User: The target is a putative neutral zinc metallopeptidase from Kribbella. Where does this nanobody meet it?

Target sequence: MTGCLSVAWRPVLGRVSGETFVPPRVFAADDGDATACGSVGDEGDAFYCAASLGIYFDWEMFAAVDDGDRLDTEIDLMDMVAHEYGHHMQLLSGIDERYELRYDDTTGEAQLRLTRRMELQASCFAAAFLGANRRSLGLTGDRLEHLMSTIEVGDDPESGPADHGSAESNRYWGQAAFKSGSPRSCNTWSAPVERVK

Starting nanobody: EVQLVESGGGLVQPGGSLRLSCTTSTSLSNIFIIGWYRQAPGKQRELVASILRSGRKFYADSMKGRFTISRDNARNTVFLEMNNLTTEDTAVYYCNALIPENEETLLDYWGQGTQVTVSS

Here is the predicted structure of the unmutated complex.
């Protein structure tokens, strides 16, 4: 799958930023494995580590979350890897650096909003990729229904910081991007506050 | 084949300082990210610091404020300034570079390492 992501993103990066494309590293990791950005598991089931250009994921944790359903596990993994690949594109395009500078200069809700814009954009990029490749990925019927339910998962207001966006925000960006199949649908930085809750 | 040569390791007292150097056989402009990892006996290799071609820097949390990564593009050299060293910083320090071969392949190069020993 990451080879398909690279093929899809290489021309887009050249058109948008002029930056030379560099592929990420992809690691199927075990819980507790050390990375340049901490231990696998502490960062969740998957994460992107800019310091090593690495996407790390724990296949077994994905299978456990989906109760071992192979189709659901495959869909969740595709969405998660595409999301982390979105962060790699944010790094290559300079978005990540601009985000970090602003993050360091903000606190509280304003800082969480910046993080939500960043994370919603990565999820939007994932949805755009999956939408553009819906036929080759077989995204119809039950597979598509599961994907759309996964895309719409938002922050739990009862736990953790609100840093990945509400269900409503994720639905908005995800549906638009999946339909368009284009990362041009993913400018969360210019969107009104009600779209990045 | 790209070569990375570390130097500057050695024995230092606690509280002391060292400067490590990594000289590359290729222009730093060809290297997308270059940095320093370390490995203490019986432990996994861990990031210390890295620097992107753009100049953006990353540090492991435990190194913030004590270690500084920098580079000299004219000399194809990346530096690690290590201050306020403790015995827990004793390790072999490795230079690592990620270099695009083409738009589909990213090559991973390692130096042979330089020993840093912090001993009272």
């Amino acid at each position: 799958m990451t080879g398909c992501l690279s093929v899809a993103w290489r021309p887009v990066l050249g058109r948008v930023s002029g930056e030379t494309f560099v592929p990420p590293r992809v690691f199927a990791a075990d819980d507790g494995d050390a990375t340049a950005c901490g231990s696998v598991g502490d960062e969740g089931d998957a994460f992107y580590c800019a310091a090593s250009l690495g996407i790390y994921f724990d296949w077994e944790m994905f299978a456990a979350v989906d109760d071992g359903d192979r189709l659901d596990t495959e869909i969740d993994l595709m969405d998660m890897v595409a999301h982390e690949y979105g962060h790699h594109m944010q790094l290559l395009s300079g978005i990540d650096e601009r985000y970090e500078l602003r993050y360091d200069d903000t606190t509280g809700e304003a800082q969480l909003r910046l993080t939500r814009r960043m994370e919603l954009q990565a999820s939007c990029f994932a949805a755009a990729f999956l939408g553009a490749n819906r036929r080759s990925l077989g995204l119809t019927g039950d597979r598509l229904e599961h994907l759309m339910s996964t895309i719409e998962v938002g922050d739990d207001p009862e736990s953790g910081p609100a840093d990945h966006g509400s269900a409503e925000s994720n639905r908005y960006w995800g549906q638009a991007a999946f339909k368009s199949g284009s990362p041009r649908s993913c400018n969360t930085w210019s969107a009104p506050v009600e779209r990045v809750k | 084949e790209v070569q990375l040569v570390e130097s500057g390791g050695g024995l230092v007292q606690p509280g002391g300082s060292l400067r490590l150097s990594c000289t590359t056989s290729t222009s730093l402009s060809n290297i997308f990210i270059i940095g320093w990892y370390r490995q203490a006996p019986g432990k996994q290799r861990e990031l210390v610091a890295s620097i992107l071609r753009s100049g953006r820097k990353f540090y492991a949390d435990s190194m913030k404020g004590r270690f500084t990564i920098s580079r000299d593009n004219a000399r194809n050299t990346v530096f690690l300034e290590m201050n306020n060293l403790t015995t827990e910083d004793t390790a072999v320090y490795y230079c690592n570079a990620l270099i695009p071969e083409n738009e589909e392949t990213l090559l991973d190069y390692w130096g042979q390492g330089t020993q840093v020993t912090v001993s009272s």

Advisor: The site spans helices, strands and loops, including the target's hydrophobic Val22, Leu53 and Leu92 and charged Arg10, Arg25 and Asp96. Numbering is sequential along each chain, not an antibody scheme. All structures and outcomes here are computed, not measured. Each candidate modifies the baseline, the best nanobody so far.

User: How do F32H and L107F alter target recognition? In CDR1, Phe32 rests against target Val22, Leu53 and Leu92; in CDR3, Leu107 makes no lasting contact.

Advisor: Predicted recognition worsens, so the baseline stays. No reliable pose emerges. Polar histidine may suit that hydrophobic patch poorly, but either substitution could be responsible.

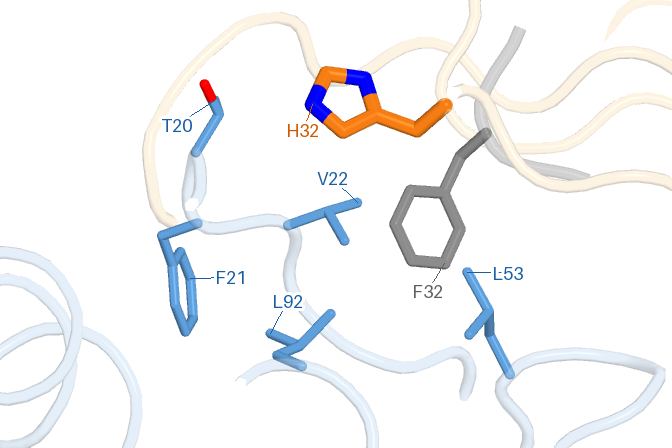
F32H near target Val22, Leu53 and Leu92, with the old side chain gray, the new one orange and target residues blue. Only one of the repeated predictions is pictured each time, with dashes for its possible hydrogen bonds; the description keeps to bonds found in a majority of the models.

User: How do F32L and D108V alter the interaction? Phe32 covers that patch, and CDR3's Asp108 grazes target Arg25.

Advisor: The predicted interaction is greatly diminished. The binder cannot be placed confidently, so contacts offer no explanation.

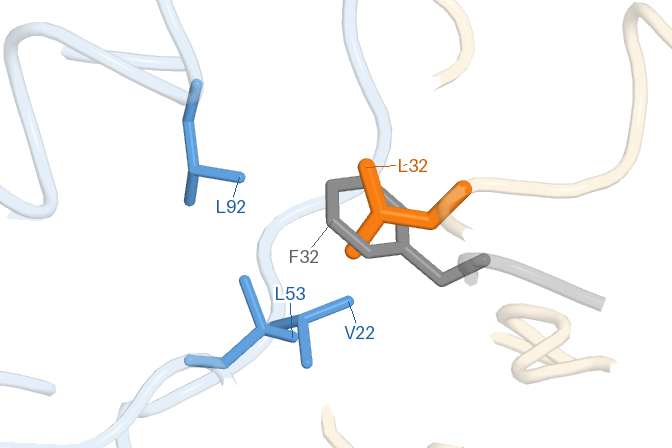
F32L beside target Val22, Leu53 and Leu92.

User: What do T105I and D108E do to affinity? In CDR3, Thr105 brushes target Pro23, and Asp108 just reaches target Arg25.

Advisor: They raise predicted affinity sharply, and both enter the baseline. Ile105 still only brushes Pro23, but Glu108 forms a salt bridge with Arg25, and binder Pro100 settles against target Val22. Glutamate's extra reach probably helps, though neither substitution is tested alone.

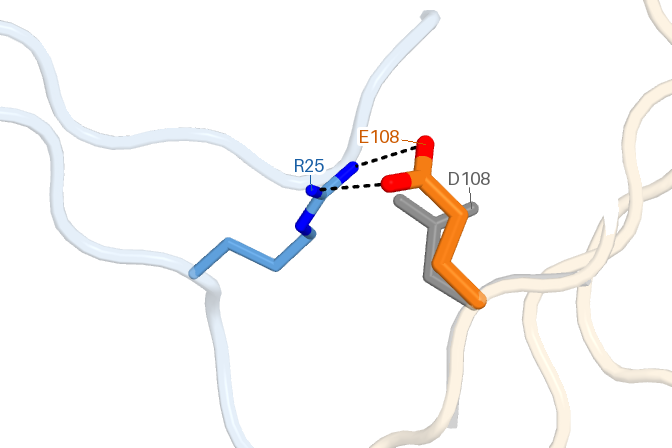
D108E beside target Arg25.

User: Do F58Y and L98I weaken binding? CDR2's Phe58 lies against target Ala50 and Ala51, and CDR3's Leu98 against target Arg25 and Leu53.

Advisor: Yes, predicted binding is much weaker. Tyr58 keeps the alanine contacts, while Ile98 keeps Arg25 but loses Leu53. Branching nearer the backbone may spoil that fit, or tyrosine's hydroxyl may be costly to bury.

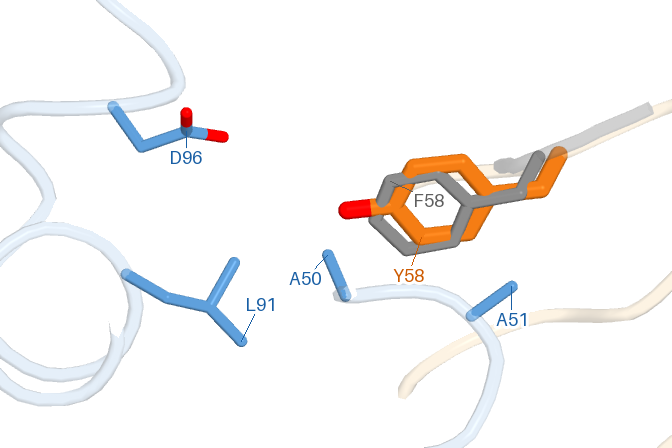
F58Y with target Ala50, Ala51, Leu91 and Asp96.

User: Does S50F make the binder stickier? CDR2's Ser50 lightly touches target Ala51.

Advisor: No, it is predicted to be far less sticky. Phe50 presses on Ala51, and binder Leu98 and Leu106 gain target Ser52 and Leu53, respectively. However, binder Phe58 loses its alanine contacts, and binder Glu104 its salt bridge to target Arg10. The added ring probably crowds Phe58 out.

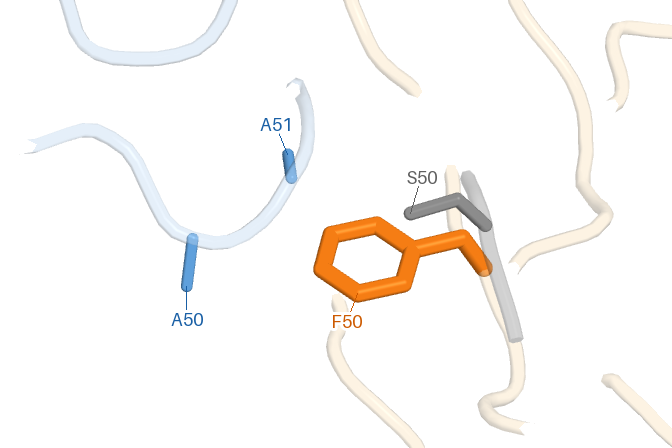
S50F beside target Ala50 and Ala51.

User: How do F32W and L52I alter recognition? Phe32 sits on the hydrophobic patch, and CDR2's Leu52 skims target Leu91.

Advisor: Modelled recognition worsens greatly. Trp32 keeps the patch contacts, Ile52 has no stable partner, and binder Glu104 loses its bridge to target Arg10. Tryptophan's bulk may shift the binder, although this pair cannot isolate that.

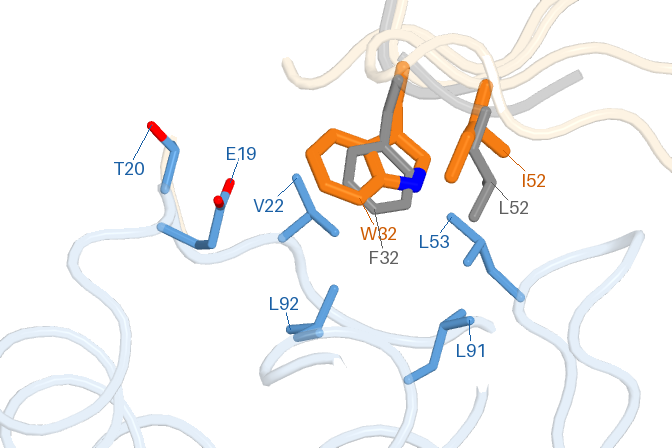
F32W and L52I with target Val22, Leu53, Leu91 and Leu92.

User: How does F32W alone, at that same patch, alter the interaction?

Advisor: The computed interaction is greatly diminished. Trp32 still touches target Val22, Leu53 and Leu92, but binder Pro100 loses Val22. This substitution is harmful by itself, perhaps because the larger ring disturbs neighbouring packing.

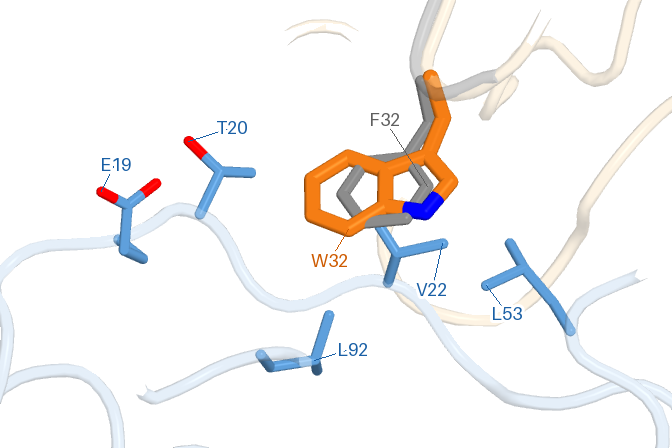
F32W with target Val22, Leu53 and Leu92.

User: What do F32L and L106I do to affinity? Phe32 meets the patch, while CDR3's Leu106 lies against target Val22 and Arg25.

Advisor: They lower expected affinity steeply. There is no dependable pose to interpret, but preserving hydrophobic character is apparently not enough.

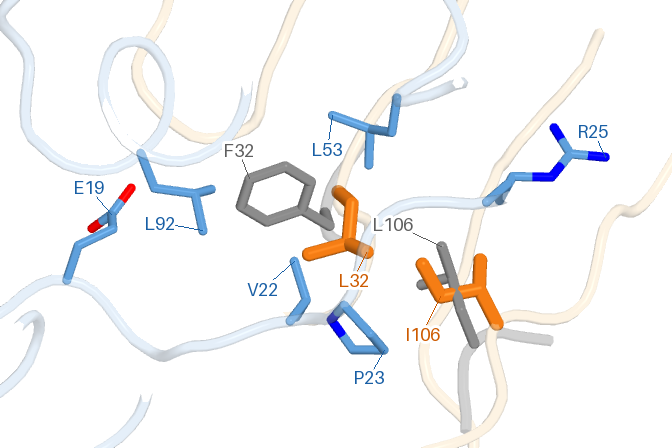
F32L and L106I with target Val22, Arg25, Leu53 and Leu92.

User: Do L98V and E104D weaken binding? Leu98 contacts target Arg25 and Leu53, and CDR3's Glu104 pairs with target Arg10.

Advisor: Yes, by a large predicted margin. Val98 only grazes Arg25, Asp104 scarcely reaches Arg10, and binder Ile33 loses target Ala51. Both replacements keep their chemistry but may be too short.

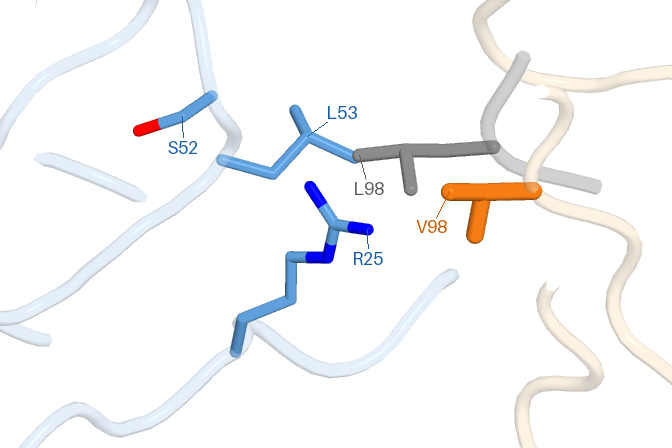
L98V beside target Arg25, Ser52 and Leu53.

User: Do E103R and L106I make the binder stickier? CDR3's Glu103 touches target Phe21 and forms a salt bridge with target Arg10; Leu106 meets target Val22 and Arg25.

Advisor: No, far less sticky in the prediction. Arg103 still contacts Arg10, with a backbone hydrogen bond replacing the bridge, and binder Glu104's bridge also disappears. Ile106 trades Arg25 for target Pro23, binder Pro100 moves from Val22 to target Thr20, and binder Ile33 loses target Ala51. Charge repulsion and altered packing could both contribute.

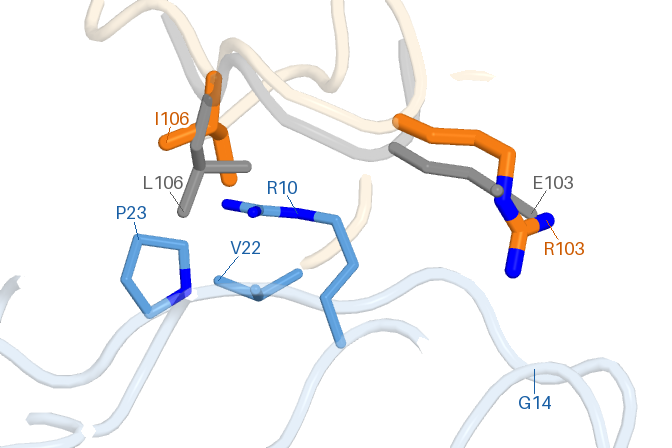
E103R and L106I near target Arg10, Val22 and Pro23, with the old binder laid onto the new pose.

User: How do N102L and E104L alter recognition? CDR3's Asn102 brushes target Pro23, and Glu104 bridges to target Arg10.

Advisor: Predicted recognition worsens sharply. Leu102 finds no steady contact, and Leu104 leans on target Phe21 instead of Arg10. That nonpolar contact may not repay the lost charge pair.

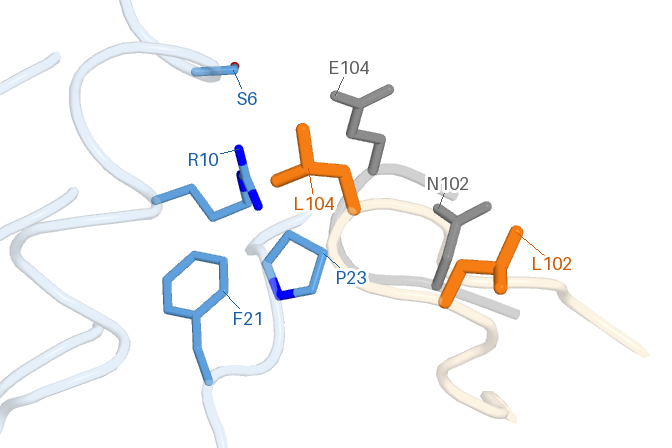
N102L and E104L with target Arg10, Phe21 and Pro23.

User: How do N102S and E104L, replacing those same residues facing Pro23 and Arg10, alter the interaction?

Advisor: The modelled interaction is diminished relative to the baseline. Ser102 has no lasting partner, and Leu104 merely skims target Ser6 and Pro23. The missing salt bridge is again a plausible cause. This candidate suffers less, perhaps because serine tolerates solvent exposure better than leucine.

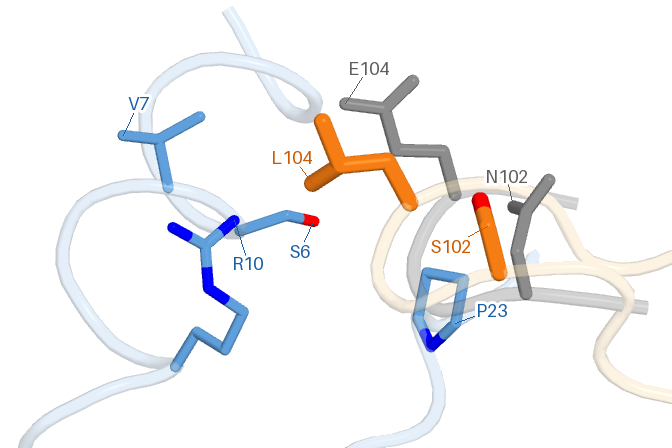
N102S and E104L with target Ser6, Arg10 and Pro23.

User: What do F32M and L98F do to affinity? Phe32 touches target Val22, Leu53 and Leu92; Leu98 touches target Arg25 and Leu53.

Advisor: They lower predicted affinity greatly. Met32 loses Leu92 and Phe98 loses Leu53, while their other contacts remain. Both shapes seem to cover the patch less well, though their effects cannot be separated.

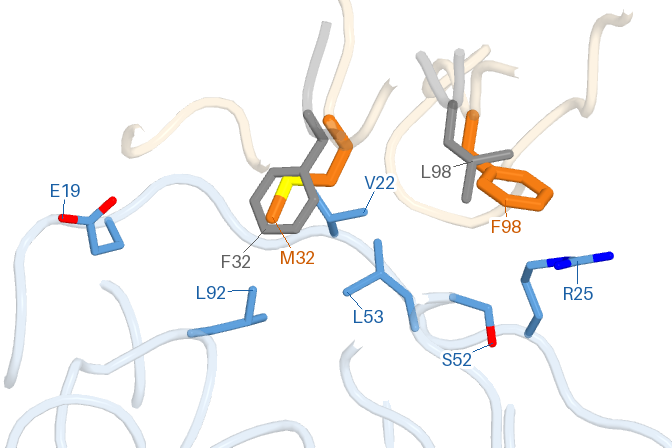
F32M and L98F with target Val22, Arg25, Leu53 and Leu92.

User: Do F32L and R53S weaken binding? Phe32 occupies the patch, and the binder's Arg53, in CDR2, grazes target Val22.

Advisor: Yes, computed binding is much weaker. As in the other candidates carrying F32L, the pose is uncertain. That recurrence suggests the lost ring matters, without proving it.

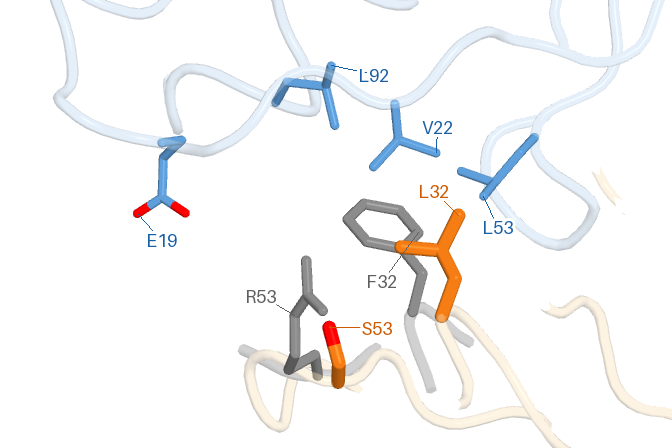
F32L and R53S with target Glu19, Val22, Leu53 and Leu92.

User: Does I33L make the binder stickier? CDR1's Ile33 rests on target Ala51 and Leu53.

Advisor: Yes, it is predicted to be stickier, and this candidate becomes the baseline. Leu33 keeps Leu53 and exchanges Ala51 for target Ser52, while binder framework Ala60 gains target Ala36. Moving the branch outward may let the surfaces settle together better.

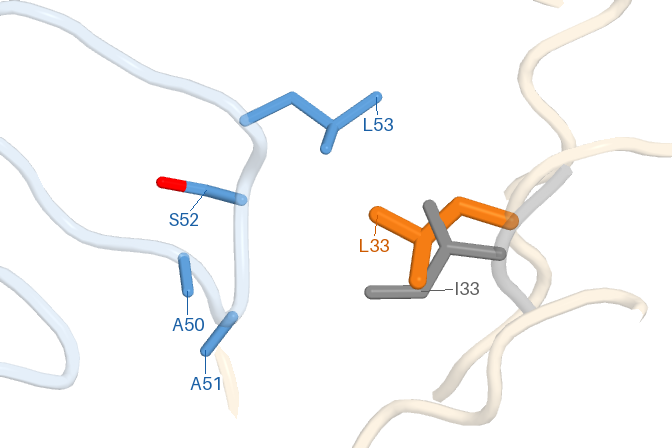
I33L beside target Ala51, Ser52 and Leu53.

User: Which design is best overall?

Advisor: The one carrying I33L, T105I and D108E. Its predicted binding is far better than the starting nanobody's, with moderate confidence in the modelled interface.

Final nanobody: EVQLVESGGGLVQPGGSLRLSCTTSTSLSNIFLIGWYRQAPGKQRELVASILRSGRKFYADSMKGRFTISRDNARNTVFLEMNNLTTEDTAVYYCNALIPENEEILLEYWGQGTQVTVSS

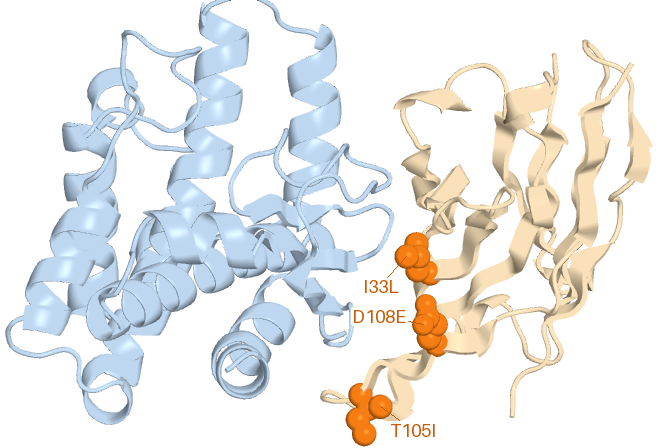
The final complex, with the target pale blue, the binder pale orange and the I33L, T105I and D108E side chains as orange spheres.

User: What does this target want from a binder?

Advisor: The predictions favor closely fitted hydrophobic side chains over target Val22, Leu53 and Leu92: the binder's Phe32, Leu33, Leu98, Pro100 and Leu106. They also favor glutamates facing the target's arginines, with Glu108 at Arg25 and Glu103 at Arg10. Keeping binder Glu104 looks prudent, although its salt bridge is not among the final contacts.

Further support comes from binder Phe58 on target Ala50 and Ala51, and from the small binder Ser50, which hydrogen bonds to Ala51's backbone. Binder Arg56 pairs with target Asp96, while framework Gln44 and Leu47 meet target Asp33 and Ala36, respectively; alternatives at these three positions are untested.

The predictions argue most directly against tryptophan at binder position 32 and phenylalanine at 50. Less certainly, because the evidence comes from paired substitutions, they discourage other replacements of Phe32, reshaping Leu98 or Leu106, and shortening, neutralising or reversing the acidic side chains that face the target's arginines.